# Sequence changes in a minibinder against a DUF2249 domain-containing protein

The target was a DUF2249 domain-containing protein from a Flavobacteriales bacterium.

Target sequence: MALAFKRVDIRGLSSKLATEKLVSSLNNRKKDEPLWLIDDKEPLDCYAYLIQENYLFETFIMSSREYRVFVGWSYN

Starting binder sequence: MIVRFFIVFVEAGRSELLEVRTDDDEAALAEVADEIRAELRRTGGTAILMVEVEDEETGETESFAYRFSVPR

The predicted pose of the binder on its target:
């Protein structure tokens, strides 16, 4: 298979802890490794971070309780 | 099995989700990959394909990602 990618599950975490987990995961991923952010709601504080740091991301709404955010590379 | 294809067309700022129930995930992947390549030959640019294969009996999943690129 072509690429592995990382899953980061933030369900049930406070906005602060969710953002910290996302940041840690982004810092530890392999270059160009796609990242899935998994939450049961729209992770707005995570979006703020991704926008601030100029990351490519796209959200897929799987259901009312399942949001998956693709996170790609940073343009910074 | 259930196979989900998450496609991001980077320059177009567009994404797609396709879901297929199949016994042949490799054939489904090949078909989607061909469609992505055809689109990129028309537009140029980059697409990211993320694939999730779910075992319907166990609910377990495997995940893969592919990058496609065609000069404009």
């Amino acid at each position: 298979m072509a690429l592995a990618f990382k899953r980061v599950d933030i369900r049930g975490l406070s906005s602060k802890l969710a953002t910290e987990k996302l940041v840690s995961s982004l810092n530890n991923r392999k270059k160009d490794e796609p990242l899935w952010l998994i939450d049961d709601k729209e992770p707005l504080d995570c979006y703020a971070y991704l926008i601030q740091e100029n990351y490519l991301f796209e959200t897929f709404i799987m259901s009312s309780r399942e949001y998956r955010v693709f996170v790609g590379w940073s343009y910074n | 099995m259930i196979v989900r294809f998450f496609i991001v067309f980077v320059e177009a700022g567009r994404s797609e989700l396709l879901e297929v129930r199949t016994d042949d995930d490799e054939a489904a992947l090949a078909e989607v990959a061909d469609e992505i390549r055809a689109e990129l030959r028309r537009t140029g640019g980059t697409a990211i394909l993320m694939v999730e294969v779910e075992d319907e009996e166990t609910g377990e999943t495997e995940s893969f990602a592919y990058r496609f690129s065609v000069p404009r």

All structures and outcomes reported here were predicted by a model, and none was tested experimentally.

1. The mutant T43V/S63E was superior to the starting design by the score and became the current lead. On binder strand 4, Ser63 had hydrogen-bonded to target Arg7. Glu63 formed salt bridges with both Arg7 and Arg68 while staying against target Phe5. This charge pairing plausibly explained the gain, although T43V, in the helix and without lasting target contact, was not tested separately.

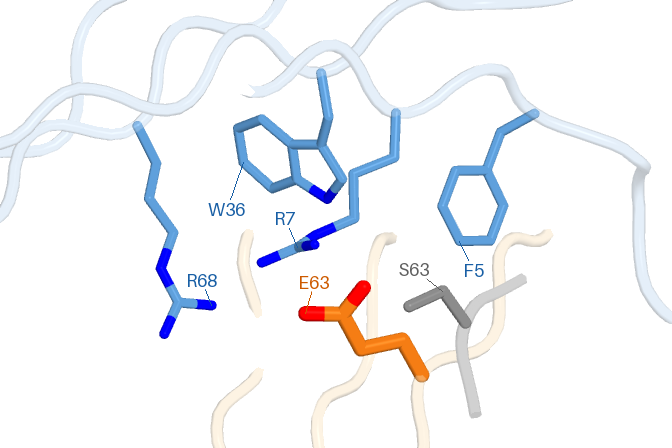
S63E beside target Phe5, Arg7, Trp36 and Arg68, with the old side chain in gray, the new one in orange and target residues in blue. These views use one predicted model apiece and draw its polar contacts as dashes; some don't hold up in repeat predictions, and the text doesn't count them.

2. With F6L/Y66F, the design was far less likely to bind, by the model, and both changes were discarded. Phe6 on binder strand 1 had rested against target Trp36, Phe60, Met62 and Arg68, and Tyr66 on strand 4 against target Met1 and Ala2. The mutant could not be placed reliably. Leucine may have been too small for the aromatic patch, though the loss of the Tyr66 hydroxyl could also have mattered.

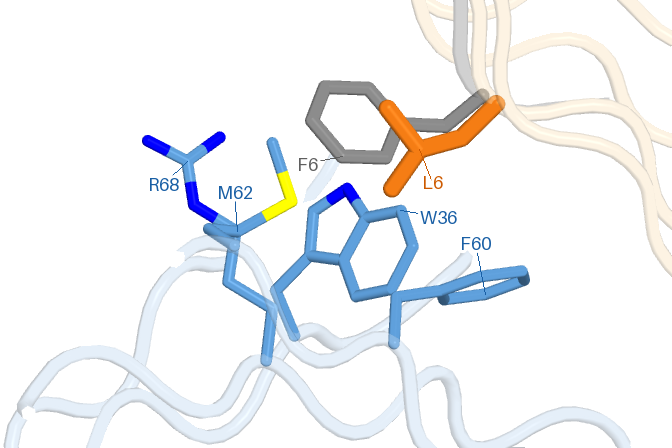
F6L with target Trp36, Phe60, Met62 and Arg68.

3. Predicted affinity was much lower for V10Y/R14I/L17V/I48V, and the current lead stood. In a binder loop, Tyr10 reached beyond target Leu56 to Phe70, Gly72 and Trp73. However, shortening Leu17 on strand 2 lost target Met62, shortening Ile48 on strand 3 lost its contact with Trp73, and Ile14 gave up a marginal contact with target Glu58. The added loop contacts may have failed to offset thinner packing along the strands.

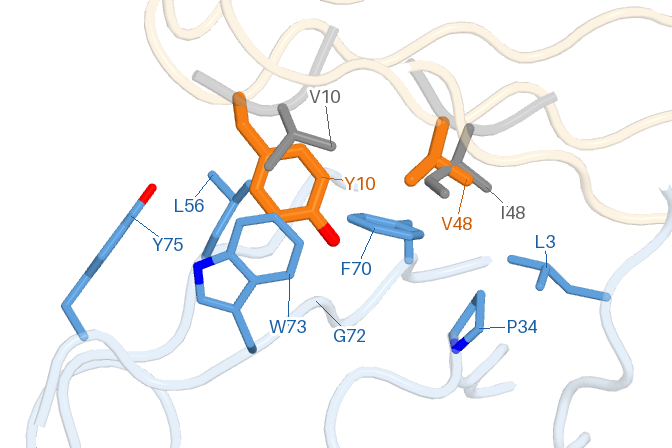
V10Y and I48V among target Leu3, Pro34, Leu56, Phe70, Gly72, Trp73 and Tyr75.

4. V8M/S15M was computed to be strongly unfavorable and was not kept. Binder Val8 on strand 1 had contacted target Glu58, Phe60 and Phe70, while Ser15 on strand 2 had lain against Phe60 and hydrogen-bonded to Glu58. No dependable complex emerged, suggesting that one or both methionines crowded an area suited to short side chains.

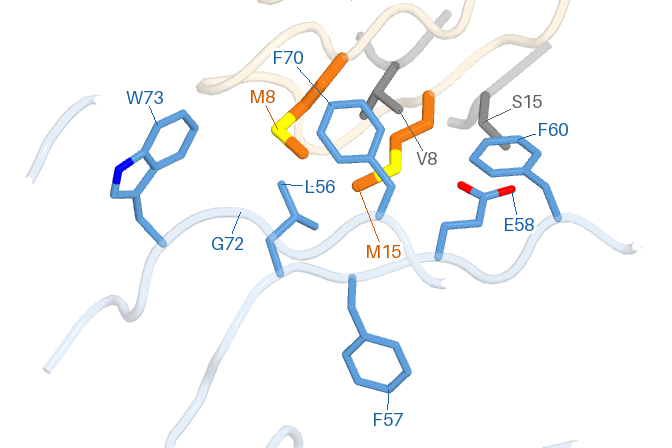
V8M and S15M near target residues including Glu58, Phe60 and Phe70.

5. F6W/E52K was far inferior to the current lead by the score, and its binding position was uncertain. Glu52 on binder strand 3 had formed a salt bridge with target Arg68, which lysine would be expected to repel. Tryptophan may also have been too bulky for the site of binder Phe6 beside target Trp36 and Phe60. The two effects could not be separated.

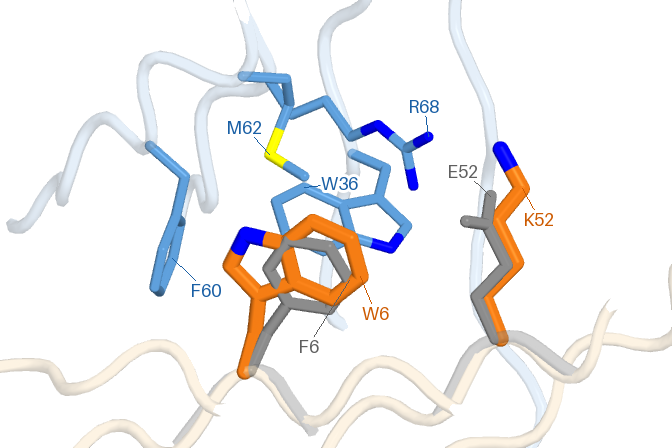
F6W/E52K laid onto the current lead's pose, with target Trp36, Phe60, Met62 and Arg68.

6. The changes E16A/I48L were predicted to be very harmful and were dropped. Binder position 16, on strand 2, only grazed target Phe60 before and after. Leu48 kept target Phe70 but lost Trp73, and elsewhere binder Val8 lost Phe70, Leu17 lost Phe60, and Arg4 approached the like-charged target Arg68. Altered branching at position 48 may have shifted the fit of the sheet.

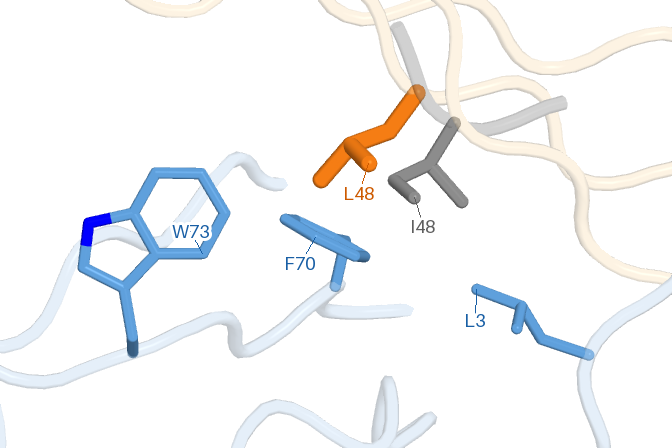
I48L with target Leu3, Phe70 and Trp73.

7. By the model, F6L/R14A was much less likely to bind than the current lead, and it had no trustworthy bound arrangement. Binder Arg14 had only brushed target Glu58, whereas Phe6 had engaged Trp36, Phe60, Met62 and Arg68. Together with mutant 2, this pointed to the loss of the ring, although F6L was not tested alone.

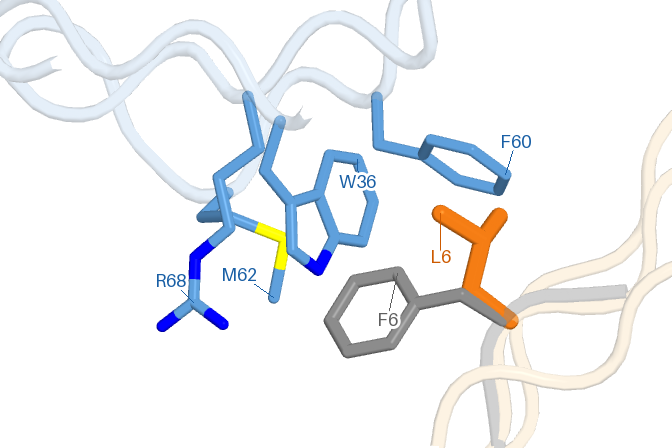
F6L superposed on the current lead's pose, beside target Trp36, Phe60, Met62 and Arg68.

8. R4Q/R14Y had lower predicted affinity and was set aside. Binder position 4, on strand 1, remained in glancing contact with target Met62, as did position 14 with target Glu58. The contacts did not explain the decline.

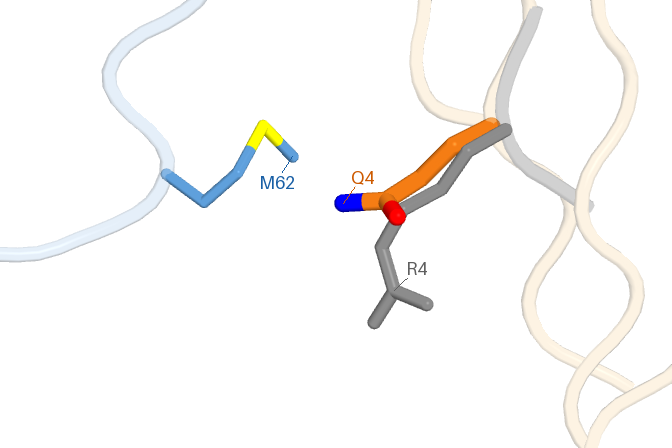
R4Q next to target Met62.

9. The single change I48M was computed to be unfavorable, leaving the current lead in place. Like valine and leucine before it, methionine retained target Phe70 but lost Trp73. Binder Met50 gained Phe70, but the hydrogen bond from Ser15 to target Glu58 and the salt bridge from Glu63 to target Arg68 disappeared. In this background, isoleucine appeared to span the two aromatic rings better.

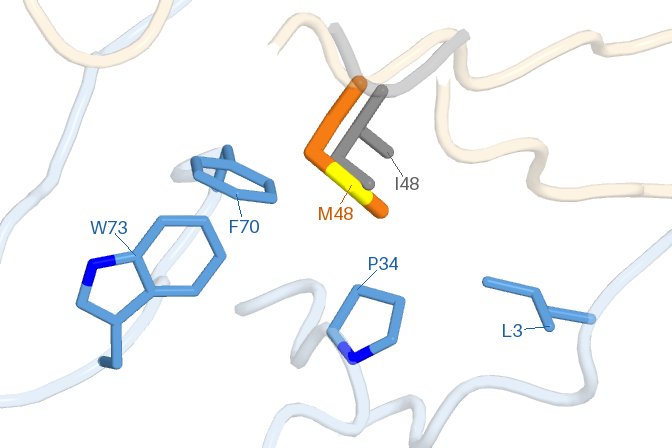
I48M with target Leu3, Pro34, Phe70 and Trp73.

10. F9W/A12E/I48M/E52D was predicted to be helpful and became the current lead. Here binder Met48 reached both target Phe70 and Trp73, and the shorter Asp52 preserved the salt bridge to target Arg68. Binder Val10 gained Trp73 and Met50 gained Phe70, while Met50 and Ala65 lost target Phe5 and Ser15 lost its hydrogen bond. Trp9 on strand 1 and Glu12 in a loop made no persistent target contact. Since I48M alone had been unfavorable, the accompanying changes presumably altered the fit, but none could be credited individually.

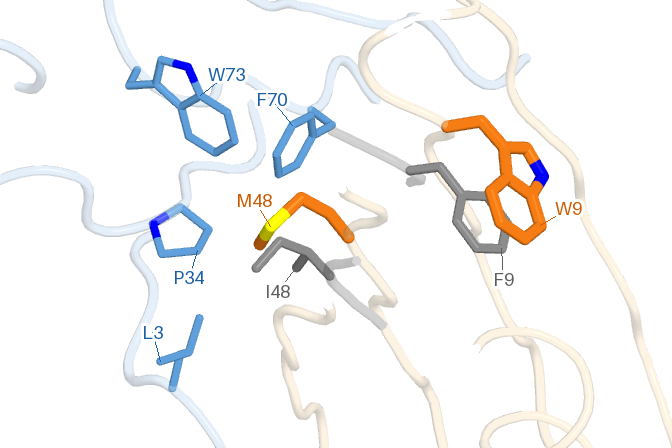
I48M and F9W, shown with target Leu3, Pro34, Phe70 and Trp73.

11. For I7M/L17V/E63S/Y66R, predicted affinity was far lower than for the current lead. Binder Ser63 offered target Arg7 a hydrogen bond in place of a salt bridge, although Asp52 now paired with that arginine. Val17 exchanged target Met62 for Phe60, Arg66 only skimmed target Met1 and Ala2, and position 7 stayed marginal. Weaker charge pairing at 63 and looser packing at 17 and 66 were all plausible causes.

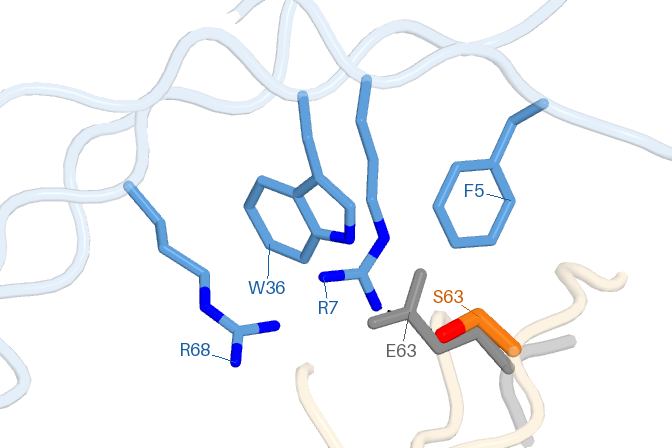
E63S facing target Phe5, Arg7, Trp36 and Arg68.

12. D52S/E63Y was computed to be highly unfavorable and was rejected. It removed the binder carboxylates that had paired with target Arg68 and Arg7, and the model found no convincing placement. The result was consistent with a need for negative charge opposite these arginines, though the bulk of tyrosine may have contributed.

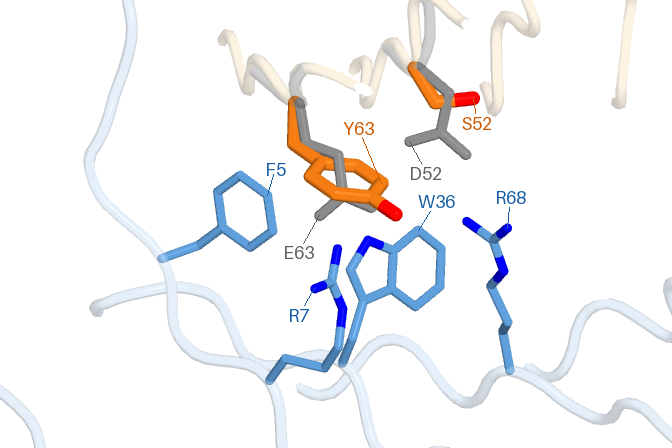
D52S/E63Y laid onto the current lead's pose, with target Phe5, Arg7, Trp36 and Arg68.

13. By the score, F6M/R14Q/Y66F/R67H was far inferior, and the current lead was retained. Binder Phe6 had contacted target Trp36, Phe60 and Met62, Tyr66 and Arg67 had covered target Met1 through Leu3, and Arg14 had been peripheral. The mutant complex was too uncertain to interpret. As with leucine, a nonaromatic residue at position 6 was a likely but unproven cause.

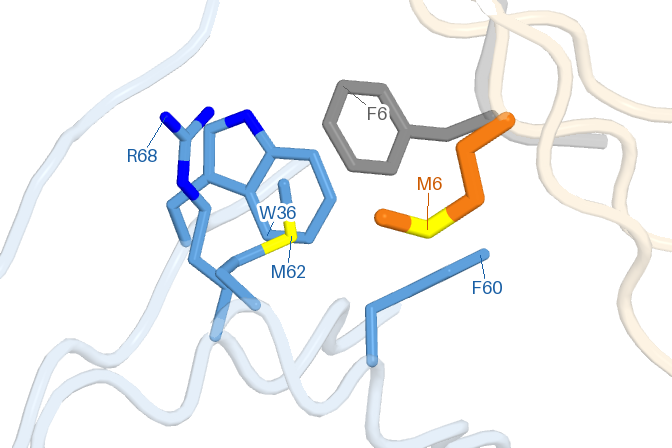
F6M superposed on the current lead's pose, near target Trp36, Phe60, Met62 and Arg68.

14. D25Y made the design more likely to bind, by the model, and was carried forward. This position in the binder helix had no stable target contact with either side chain. Elsewhere, binder Met50 gained target Phe5 and Pro34, and Ala65 regained Phe5. The helix may have influenced how the sheet lay against the target, but no direct contact accounted for the gain.

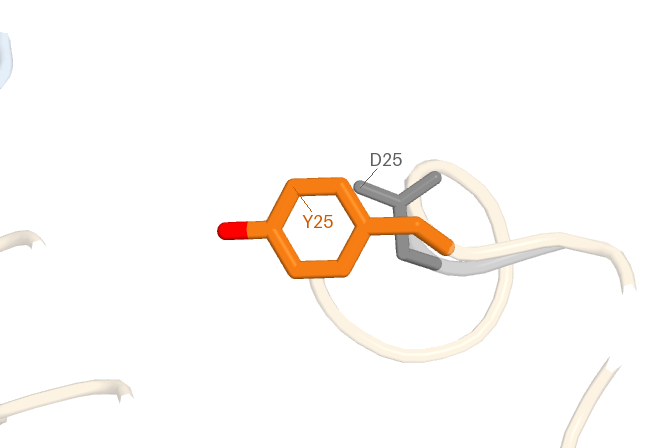
D25Y, with no target residue close enough to be drawn.

15. Predicted affinity was higher with F6Y/F68Y, which became the current lead. Binder Tyr6 kept the contacts of phenylalanine with target Trp36, Phe60, Met62 and Arg68, consistent with a preference for a six-membered aromatic ring. Binder Tyr68 on strand 4 made no sustained target contact, and Asp52 lost its salt bridge to target Arg68. The contacts left the improvement unexplained.

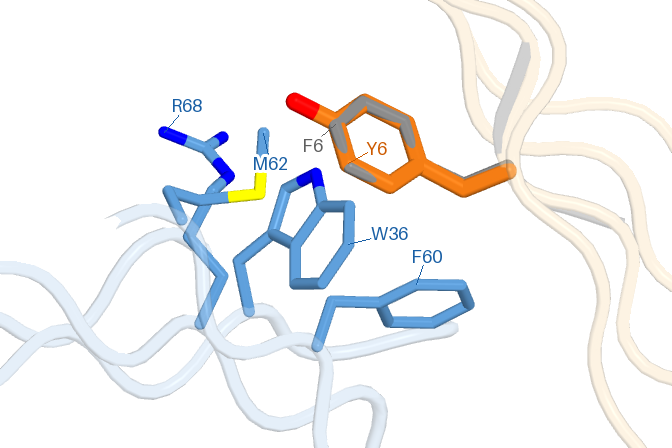
F6Y against target Trp36, Phe60, Met62 and Arg68.

16. The double reversion Y6F/Y25D was predicted to be harmful and was not adopted. Binder position 6 kept its partners, and position 25 stayed off the interface. Asp52 recovered its salt bridge to target Arg68, but Met50 lost target Phe5 and Pro34, the contacts it had gained with D25Y. That packing may have been worth more than the salt bridge.

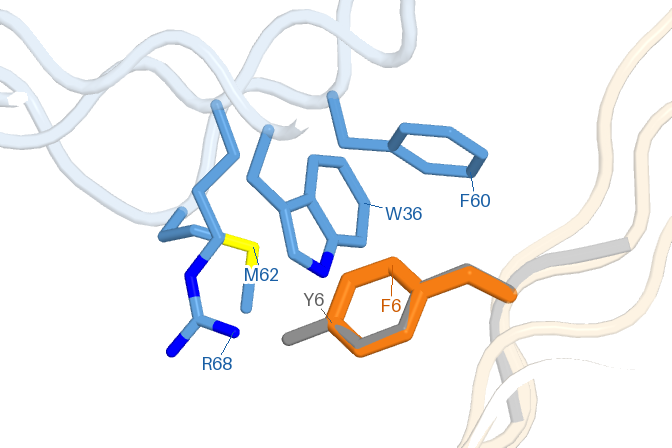
Y6F with target Trp36, Phe60, Met62 and Arg68.

17. R4N/L17D was far less likely to bind than the current lead, by the model, and yielded no reliable complex. Binder Leu17 had covered target Phe60 and Met62, whereas Arg4 had scarcely reached Met62. Placing a carboxylate against that nonpolar surface was probably the larger cost.

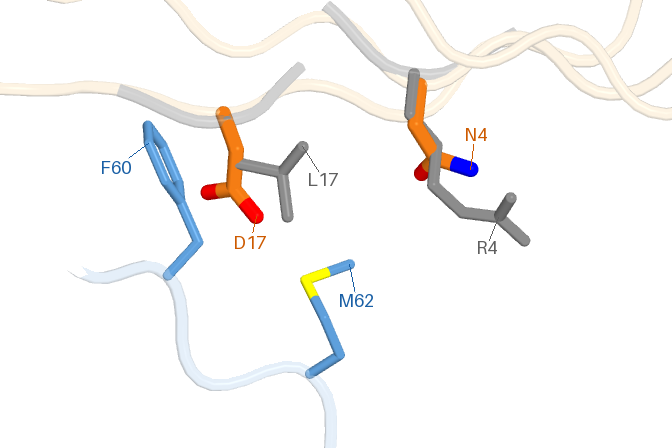
R4N/L17D laid onto the current lead's pose, beside target Phe60 and Met62.

The best design overall was mutant 15, which was far superior to the starting design by the score and had a confidently predicted interface. It carried F6Y/F9W/A12E/D25Y/T43V/I48M/E52D/S63E/F68Y.

Final binder sequence: MIVRFYIVWVEEGRSELLEVRTDDYEAALAEVADEIRAELRRVGGTAMLMVDVEDEETGETEEFAYRYSVPR

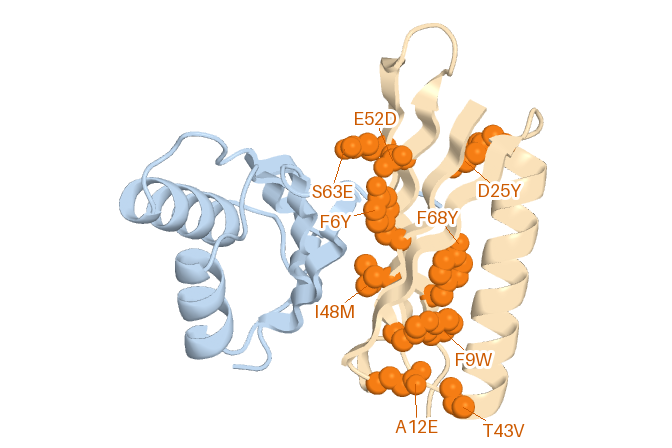
The whole final complex, with the target in pale blue, the binder in pale orange and side chains that differ from the start as orange spheres.

Overall, the predictions favored a binder sheet that covered the target's exposed aromatic residues with closely fitting side chains. Binder position 6 suited tyrosine or phenylalanine against target Trp36, Phe60 and Met62, with Leu17 alongside. Compact Val8 and Ser15 fitted against target Glu58 and Phe60, and Val10 against Leu56 and Trp73. Position 48 did best when it reached both target Phe70 and Trp73, as isoleucine or methionine depending on the background, while Met50 covered target Phe5, Pro34, Trp36 and Phe70.

Opposite target Arg7 and Arg68, the predictions favored acidic residues at binder positions 52 and 63, with Glu63 supplying the salt bridges in the final model. The target's N-terminus was held by binder Tyr66 and by a backbone hydrogen bond from Ala65 to target Leu3. Away from the interface, tyrosine was preferred to aspartate at binder position 25. The predictions disfavored designs with leucine, methionine or tryptophan at 6, methionines at 8 and 15, valine or aspartate at 17, valine or leucine at 48, or loss of the acid at 52 or 63. Because those changes were all tested in combinations, their individual costs remained inferences.